The starting design was a nanobody with no reliably predicted position on its target, a BrnT family toxin from an unclassified Thioalkalivibrio. All structures here were generated by a model, and the effects on binding were predicted by scoring them, not measured.

Target sequence: MELKMNDSTGERRSVLEIRDEDEGVWIRVIKRVHDYQIIVFDLNSQNEVGRVSRRRRKAAFDYARACVA

Starting design: QVQLVESGGGLVQAGGSLTLSCVASGRNIRRYVIGWFRQAPGKEREFVAAIQWADGVTNYADSVKGRFTISRDDAKNTVYLQMNSLKPEETAVYYCAADFLSDTLRLPSSYDYWGQGTQVTVSS

Backbone model:
């Protein structure tokens, strides 16, 4: 049986991912029930280095893009 | 490593205006929140205002809303605090602080990097 529930498999509810090898970061934007979470990872260590949230999709996408600009 | 240098403090009459500057240097500064805090003698540091560098989102203490404006100039790596209609009780050392990728804007304990402070004195 194949389960395609993104919540039940640990699948990230990513609505945007930015991978910037030059800056050494990987950014995921996760849709939550009432907001969007922006999570930043260090590509070299593979650790999360921080996260912030925004209520609106555009604000979350703008934040994520500004982090790598 | 982030380094922060405040400037612009001084003596001002009640009802007057003053602009503080915080020059930030370091890698990945766009990923920081820059906050202003103040500390009067014998009191704890108090949140004043903060700006999310990446998207310009701001937060203000209720006591300064409508009178203070926080802003940033990306070209100069500088955050400004414009203070209008100053009151004598706003006499304090004002500190610029930086916190990495945080939504906990108002808590001094969340901020990893601090400037050395600039004195603001509001005379009545």
């Amino acid at each position: 049986m194949e389960l395609k529930m993104n919540d039940s498999t640990g699948e990230r509810r990513s609505v945007l991912e930015i991978r910037d090898e030059d800056e050494g970061v990987w950014i995921r934007v996760i849709k939550r029930v009432h907001d969007y979470q922006i999570i930043v990872f260090d590509l070299n260590s593979q650790n999360e280095v921080g996260r912030v949230s925004r209520r609106r999709r555009k604000a979350a996408f703008d934040y994520a893009r500004a982090c790598v600009a | 490593q982030v380094q922060l240098v405040e400037s612009g403090g001084g003596l001002v009459q009640a009802g007057g205006s003053l602009t503080l500057s915080c020059v930030a240097s370091g890698r990945n500064i766009r990923r920081y929140v820059i906050g202003w805090f103040r500390q009067a003698p014998g009191k704890e540091r108090e949140f004043v205002a903060a700006i999310q560098w990446a998207d310009g989102v701001t937060n203000y203490a209720d006591s300064v809303k409508g009178r203070f404006t926080i802003s940033r100039d990306d070209a100069k790596n500088t955050v400004y605090l414009q203070m209008n209609s100053l009151k004598p009780e706003e006499t304090a050392v004002y500190y610029c602080a930086a916190d990495f990728l945080s939504d906990t804007l108002r808590l001094p304990s969340s901020y990893d990097y601090w400037g050395q402070g600039t004195q603001v004195t509001v005379s009545s």

Residues are numbered sequentially along each chain, not by an antibody scheme. Each trial altered the binding loops (CDR1, CDR2 and CDR3) of the parent sequence, meaning the best design up to that point.

## Trial 1: R31N, F100I, D103A

With R31N, F100I and D103A, the nanobody was predicted to bind worse than the starting design. The substitutions removed a positive charge from CDR1, and an aromatic ring and a negative charge from CDR3. Neither design was placed with confidence, so contacts could not explain the result.

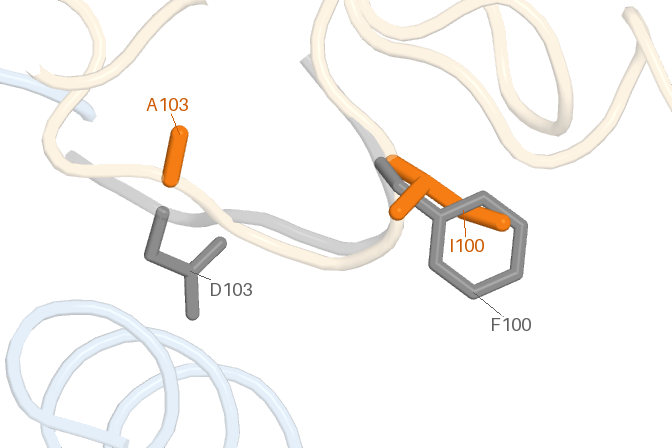
D103A and F100I, with the old binder laid onto the new pose, old side chains gray and new ones orange; target residues, blue in the close-ups, are too distant to appear here. Dashes in these pictures mark polar contacts in a single prediction; some don't hold up in repeat predictions, and the text doesn't count them.

## Trial 2: R30Y, D55W, S102R

The combination of R30Y, D55W and S102R was inferior by the score. Aromatic rings replaced charges in CDR1 and CDR2, and CDR3 gained an arginine. Large rings can bury much surface, but no dependable interface emerged.

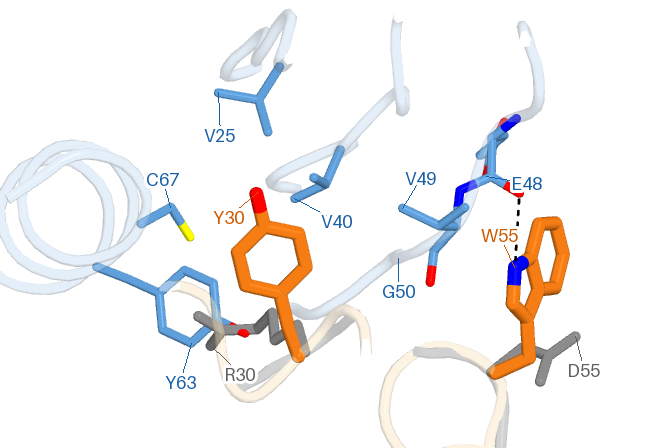
D55W and R30Y near target Val25, Val40, Val49, Tyr63 and Cys67, with the old binder laid onto the new pose.

## Trial 3: L101V, S102P

L101V and S102P produced a poorer predicted binder. In CDR3, valine brought branching closer to the backbone, while proline restricted the loop and removed a backbone NH. The nanobody's placement remained uncertain.

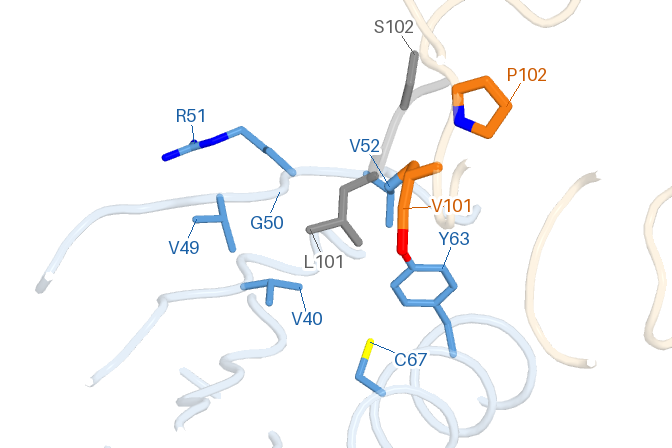
L101V and S102P beside target residues Val49 to Val52.

## Trial 4: R30E, D55F

The variant carrying R30E and D55F was predicted to bind worse. It reversed a CDR1 charge and exchanged a CDR2 carboxylate for a hydrophobic ring. Without a trustworthy pose, the loss could not be traced to any contact.

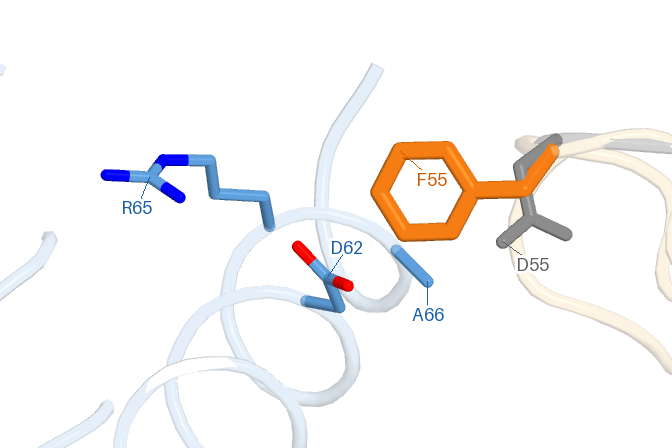
D55F near target Asp62, Arg65 and Ala66, with the old binder laid onto the new pose.

## Trial 5: D55G, S102T, D103E

Together, D55G, S102T and D103E were inferior by the score. CDR2 lost a side chain, while CDR3 kept its hydroxyl and its acid in larger forms. The model again settled on no clear arrangement.

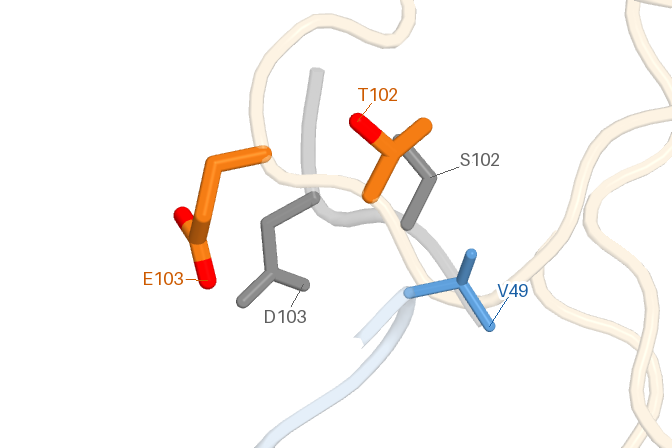
D103E and S102T near target Val49, with the old binder laid onto the new pose.

## Trial 6: R30L, R31F

R30L with R31F gave a poorer predicted binder. Two adjacent CDR1 arginines became hydrophobic, giving up their capacity for salt bridges without establishing a convincing interface.

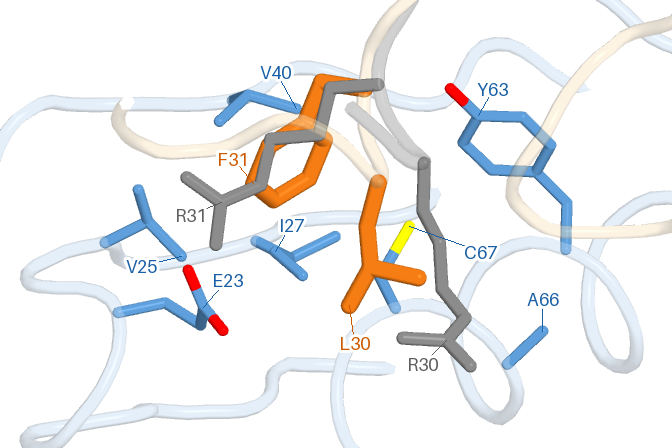
R31F and R30L near target Glu23, Val25, Tyr63 and Cys67.

## Trial 7: N28E, D103T

After N28E and D103T, the design was predicted to bind worse. CDR1 gained a negative charge and CDR3 lost one, but the pose was too uncertain to interpret. The starting design remained the parent sequence.

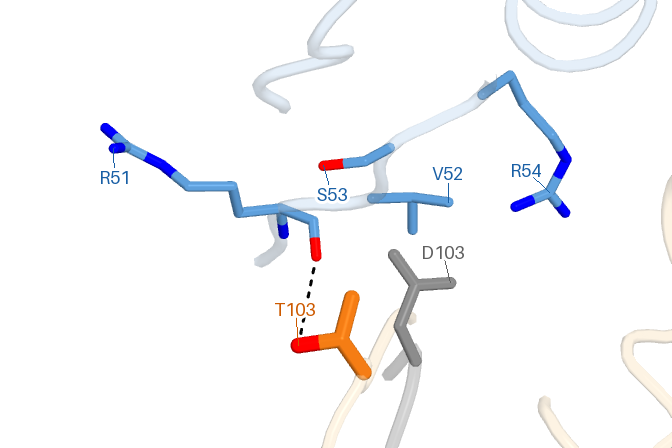
D103T beside target residues Arg51 to Arg54.

## Trial 8: Q52Y, L101G

Q52Y and L101G yielded a far better predicted binder, which became the parent sequence. The nanobody now had a well-defined position. In CDR2, its Tyr52 rested against target Val52, Arg54 and Tyr63, spanning a strand and a helix. In CDR3, its Gly101 formed a backbone-to-backbone hydrogen bond with target Arg51.

Tyrosine offers a broader, flatter surface than glutamine, which plausibly suited a patch made of a valine, an arginine's long side chain and another ring. Removing the leucine side chain may have helped CDR3 approach the target strand. The substitutions arrived together, so neither could take the credit alone.

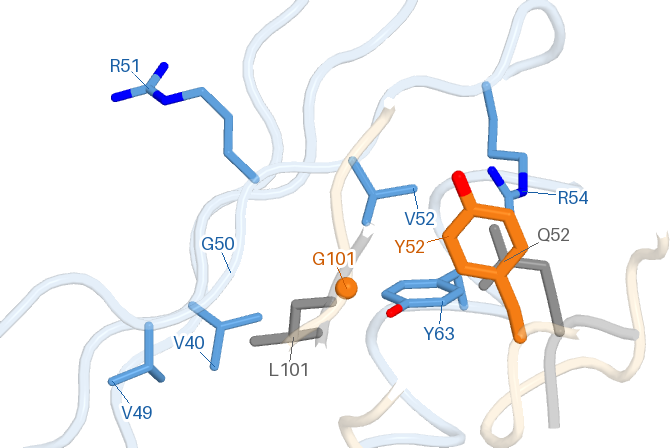
L101G and Q52Y with target Arg51, Val52, Arg54 and Tyr63.

## Trial 9: R31Y, D55L

R31Y and D55L left the design far inferior by the score. In the parent sequence, binder Arg31 formed a salt bridge with target Glu23, lay against target Val25 and Cys67, and hydrogen-bonded to that cysteine's backbone. Binder Asp55 paired with target Arg54 and touched target Tyr63. Neither replacement could form a salt bridge, which may explain why the pose became unreliable.

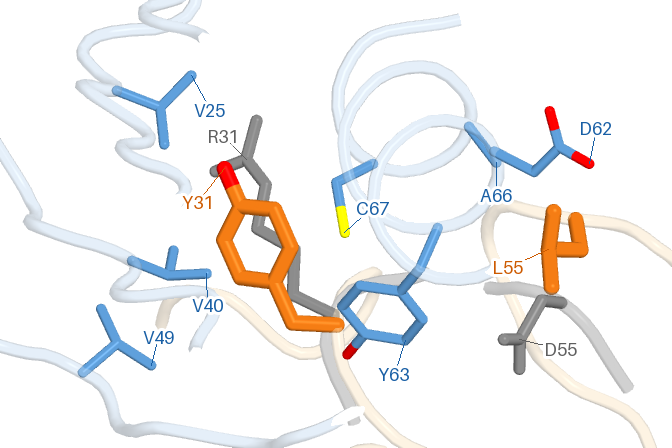
R31Y and D55L near target Val25, Tyr63, Ala66 and Cys67.

## Trial 10: D99Q, S109G

With D99Q and S109G, the nanobody was predicted to bind far better, and both substitutions were carried forward. Neither CDR3 position made lasting contact with the target before or after. Binder Arg31 even lost its salt bridge to target Glu23 and its bond to the target Cys67 backbone, although it bonded to the glutamate's backbone.

The contacts therefore did not explain the gain. Removing a charge and adding a flexible glycine might have changed the loop's preferred shape.

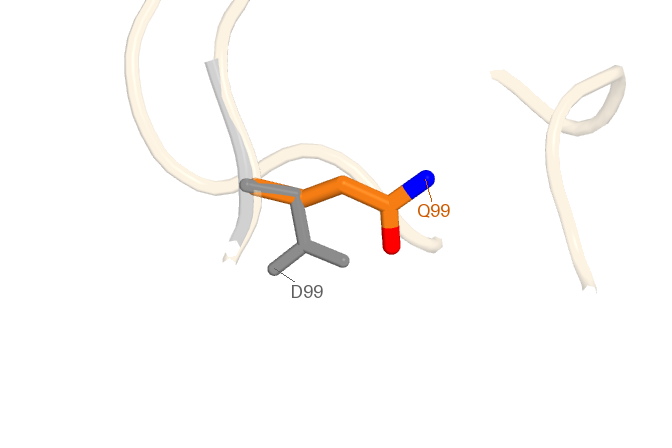
D99Q, with no target residue near enough to be drawn.

## Trial 11: R31D, G101L, S102A

R31D, G101L and S102A made a much poorer predicted binder. Its placement was no longer dependable. Binder Arg31 had reached target Glu23, Val25 and Cys67, and a short aspartate could have been repelled by that glutamate. Leucine restored bulk where binder Gly101 had bonded to target Arg51. Binder Ser102 had only grazed the target, so it had little contact to lose.

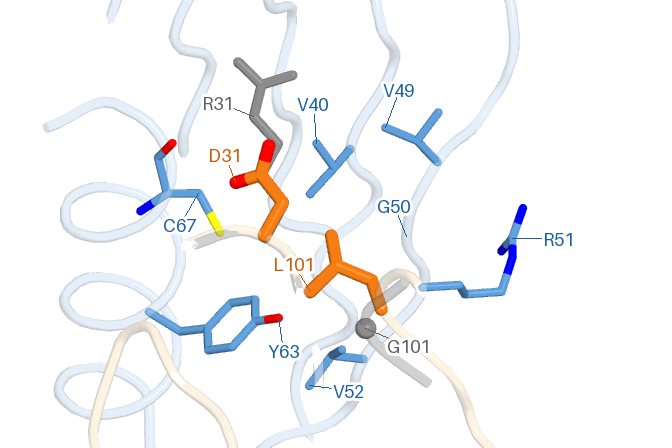
R31D and G101L laid onto the earlier design's pose, near target Val40, Arg51, Tyr63 and Cys67.

## Trial 12: R27Y, Y52K, G101Y

The R27Y, Y52K and G101Y variant was predicted to bind far worse. The model could not place it securely. Binder Arg27 had merely brushed target Asn44, so the other substitutions seemed likelier causes. Lysine replaced a well-packed ring with a positive charge near target Arg54, and tyrosine may have crowded the backbone approach to target Arg51.

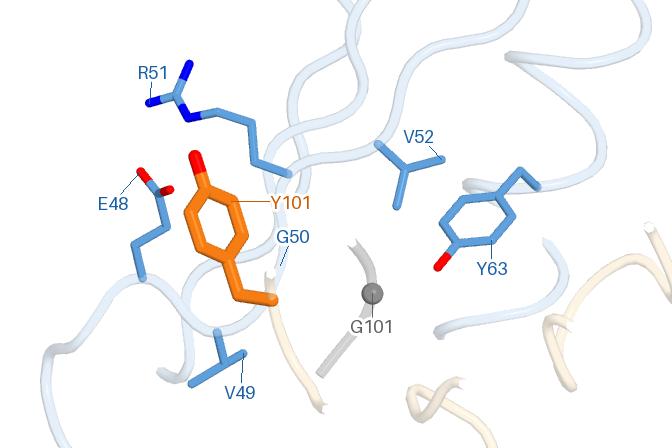
G101Y laid onto the earlier design's pose, beside target Glu48 to Val52 and Tyr63.

## Trial 13: N28T, F100P, L107V

N28T, F100P and L107V proved superior by the score and entered the parent sequence. Direct contact at these sites actually shrank. Binder residue 28 lost its faint touch on target Glu23, Pro100 only skimmed target Val49 where phenylalanine had packed, and residue 107 still made no steady contact.

The new contacts appeared elsewhere: binder Arg30 gained a salt bridge with target Glu23 and packing against target Cys67 and Val68. Proline may have stiffened CDR3, or threonine shifted CDR1, but the trial did not separate these possibilities.

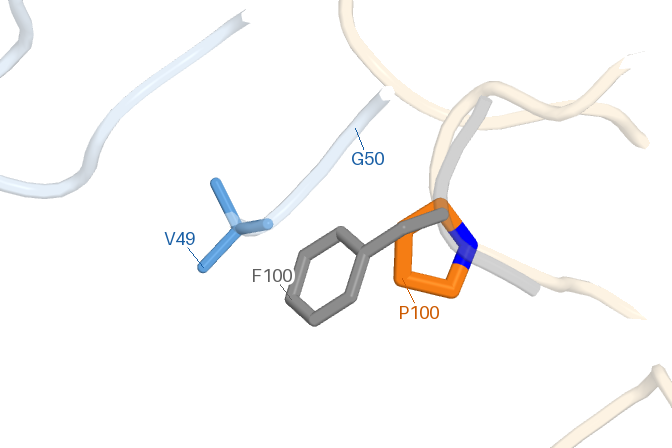
F100P beside target Val49 and Gly50.

## Trial 14: R31P, Y52F, V107D

A far poorer predicted binder resulted from R31P, Y52F and V107D. In the parent sequence, binder Arg31 had recovered its salt bridge to target Glu23 and its bond to the target Cys67 backbone. Proline made neither and lay against target Val40, while binder Arg30 also lost its salt bridge.

Binder Phe52 kept target Val52 and Tyr63 but lost target Arg54, and binder Asp107 made no steady contact. New packing by binder Ala54 and Pro100 apparently did not offset the losses.

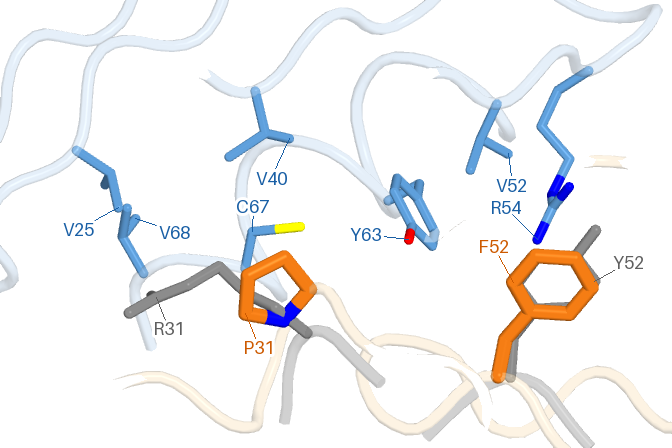
R31P and Y52F with target Val25, Val40, Val52, Arg54, Tyr63 and Cys67.

## Trial 15: D55N, G101D

D55N combined with G101D was far inferior by the score. No reliable pose remained. Asparagine preserved the size of binder Asp55 but not the charge that had paired with target Arg54. Aspartate at binder position 101 added a charge and reduced backbone freedom at the bond to target Arg51. Either substitution could have been responsible.

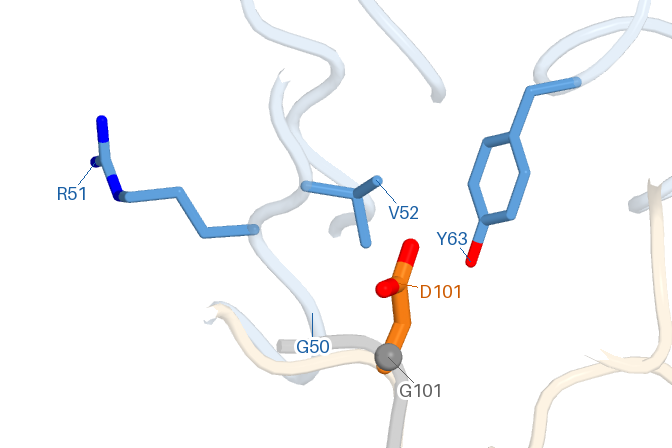
G101D laid onto the earlier design's pose, near target Gly50, Arg51, Val52 and Tyr63.

## Trial 16: S102Y, D103S

With S102Y and D103S, the design was predicted to bind much worse. Binder Asp103 had sat against target Val52 and Ser53, hydrogen-bonding to both the side chain and the backbone of that serine. The shorter Ser103 kept none of this, and binder Tyr102 scarcely reached target Arg51. The binder's Gly101 backbone bond and Arg30 salt bridge also disappeared, suggesting a disturbance across the interface.

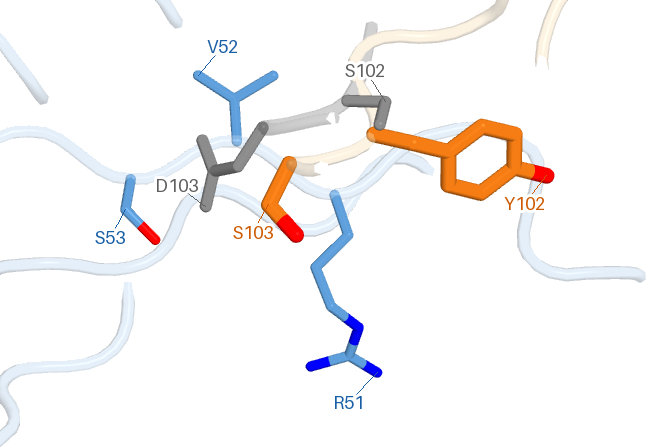
S102Y and D103S beside target Arg51, Val52 and Ser53.

## Trial 17: R30Y, R31K

R30Y and R31K gave a much poorer predicted binder. Binder Tyr30 still lay against target Cys67 and Val68, and it hydrogen-bonded to target Glu23 and the cysteine's backbone. Binder Lys31, however, only brushed target Val49 and Tyr63, and both salt bridges to the glutamate were gone. Positive charge alone seemed insufficient at position 31, perhaps because lysine lacks arginine's flat group of several hydrogen-bond donors.

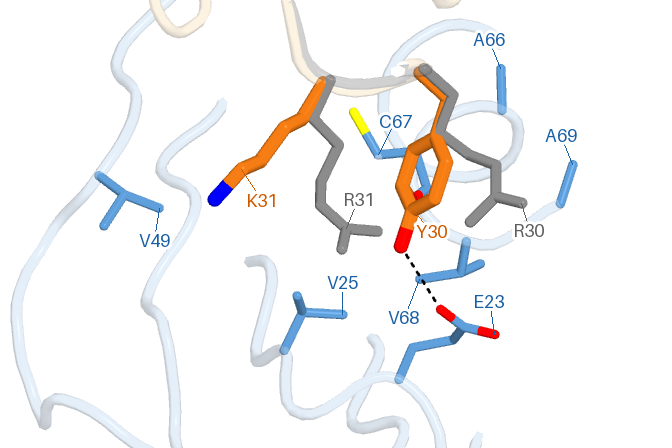
R30Y and R31K with target Glu23, Val25, Val49, Cys67 and Val68.

## Trial 18: R30K, Y52K, D103M

By the score, the variant with R30K, Y52K and D103M was far inferior. Its position became uncertain after changes in all three loops. It gave up an arginine that had paired with target Glu23, the ring that had met target Tyr63, and the carboxylate beside target Ser53. Their separate costs could not be judged.

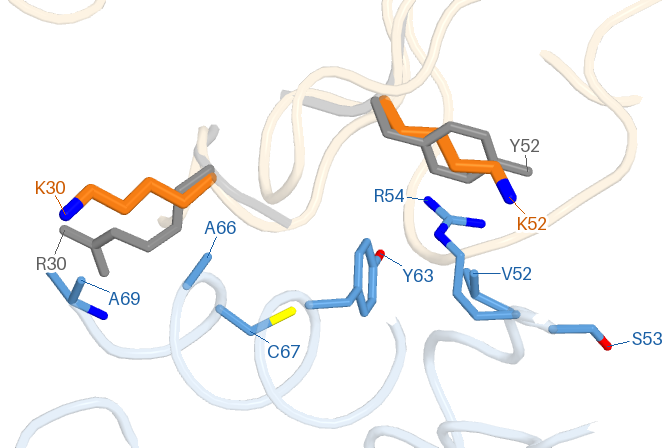
R30K and Y52K laid onto the earlier design's pose, near target Val52, Arg54, Tyr63 and Cys67.

## Trial 19: G101H, D103M

The nanobody bearing G101H and D103M was predicted to bind far worse. Binder His101 kept the backbone bond to target Arg51, packed against target Val40, Val49, Gly50 and Tyr63, and hydrogen-bonded to that tyrosine. A side chain could therefore fit at this position.

However, binder Met103 touched only target Val52, losing the hydrogen bonds to target Ser53. Binder Arg30 also lost its salt bridge, and binder Ala54 left target Ala66. The added packing seemingly could not compensate.

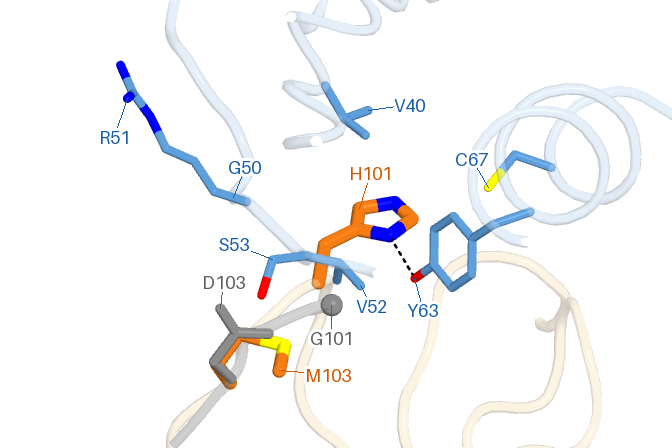
G101H and D103M with target Val40, Gly50 to Ser53 and Tyr63.

## The resulting design

The best design overall came from trial 13 and carried N28T, Q52Y, D99Q, F100P, L101G, L107V and S109G. It was predicted to bind far better than the starting design, with a confidently modelled interface.

Final sequence: QVQLVESGGGLVQAGGSLTLSCVASGRTIRRYVIGWFRQAPGKEREFVAAIYWADGVTNYADSVKGRFTISRDDAKNTVYLQMNSLKPEETAVYYCAAQPGSDTLRVPGSYDYWGQGTQVTVSS

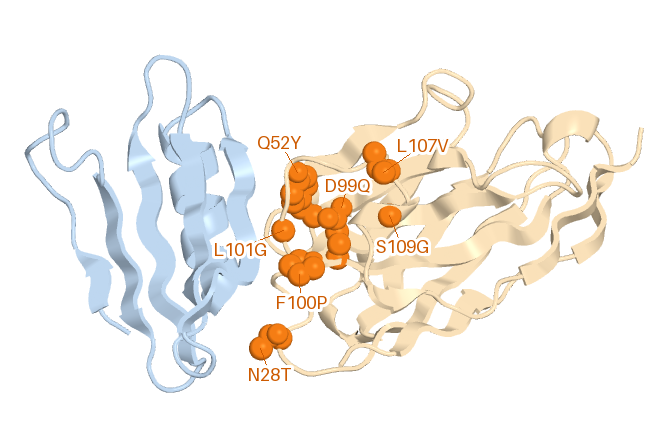
The whole final complex, with the target pale blue, the binder pale orange and side chains that differ from the start as orange spheres.

The predictions favored a binder that engaged this target with all three loops. In CDR1, they favored arginines at 30 and 31, paired with target Glu23 and packed around target Cys67. In CDR2, they favored an aromatic ring at 52, here tyrosine, against target Val52, Arg54 and Tyr63, and an acid at 55 facing target Arg54. Binder Ala54 and Val57, never varied, added nonpolar packing. In CDR3, they favored glycine at 101, bonded to the backbone of target Arg51, and aspartate at 103, bonded to target Ser53. Substitutions with little direct contact also accompanied gains, possibly by shaping the loops.

The predictions disfavored variants that removed those salt bridges, put lysine at binder position 31 or 52, or sacrificed the hydrogen bonds of binder Asp103. Every variant that replaced binder Gly101 also fared worse. Because substitutions always came in groups, these preferences remained inferences, but together they favored preserving matched charges and hydrogen bonds over trading them for extra packing.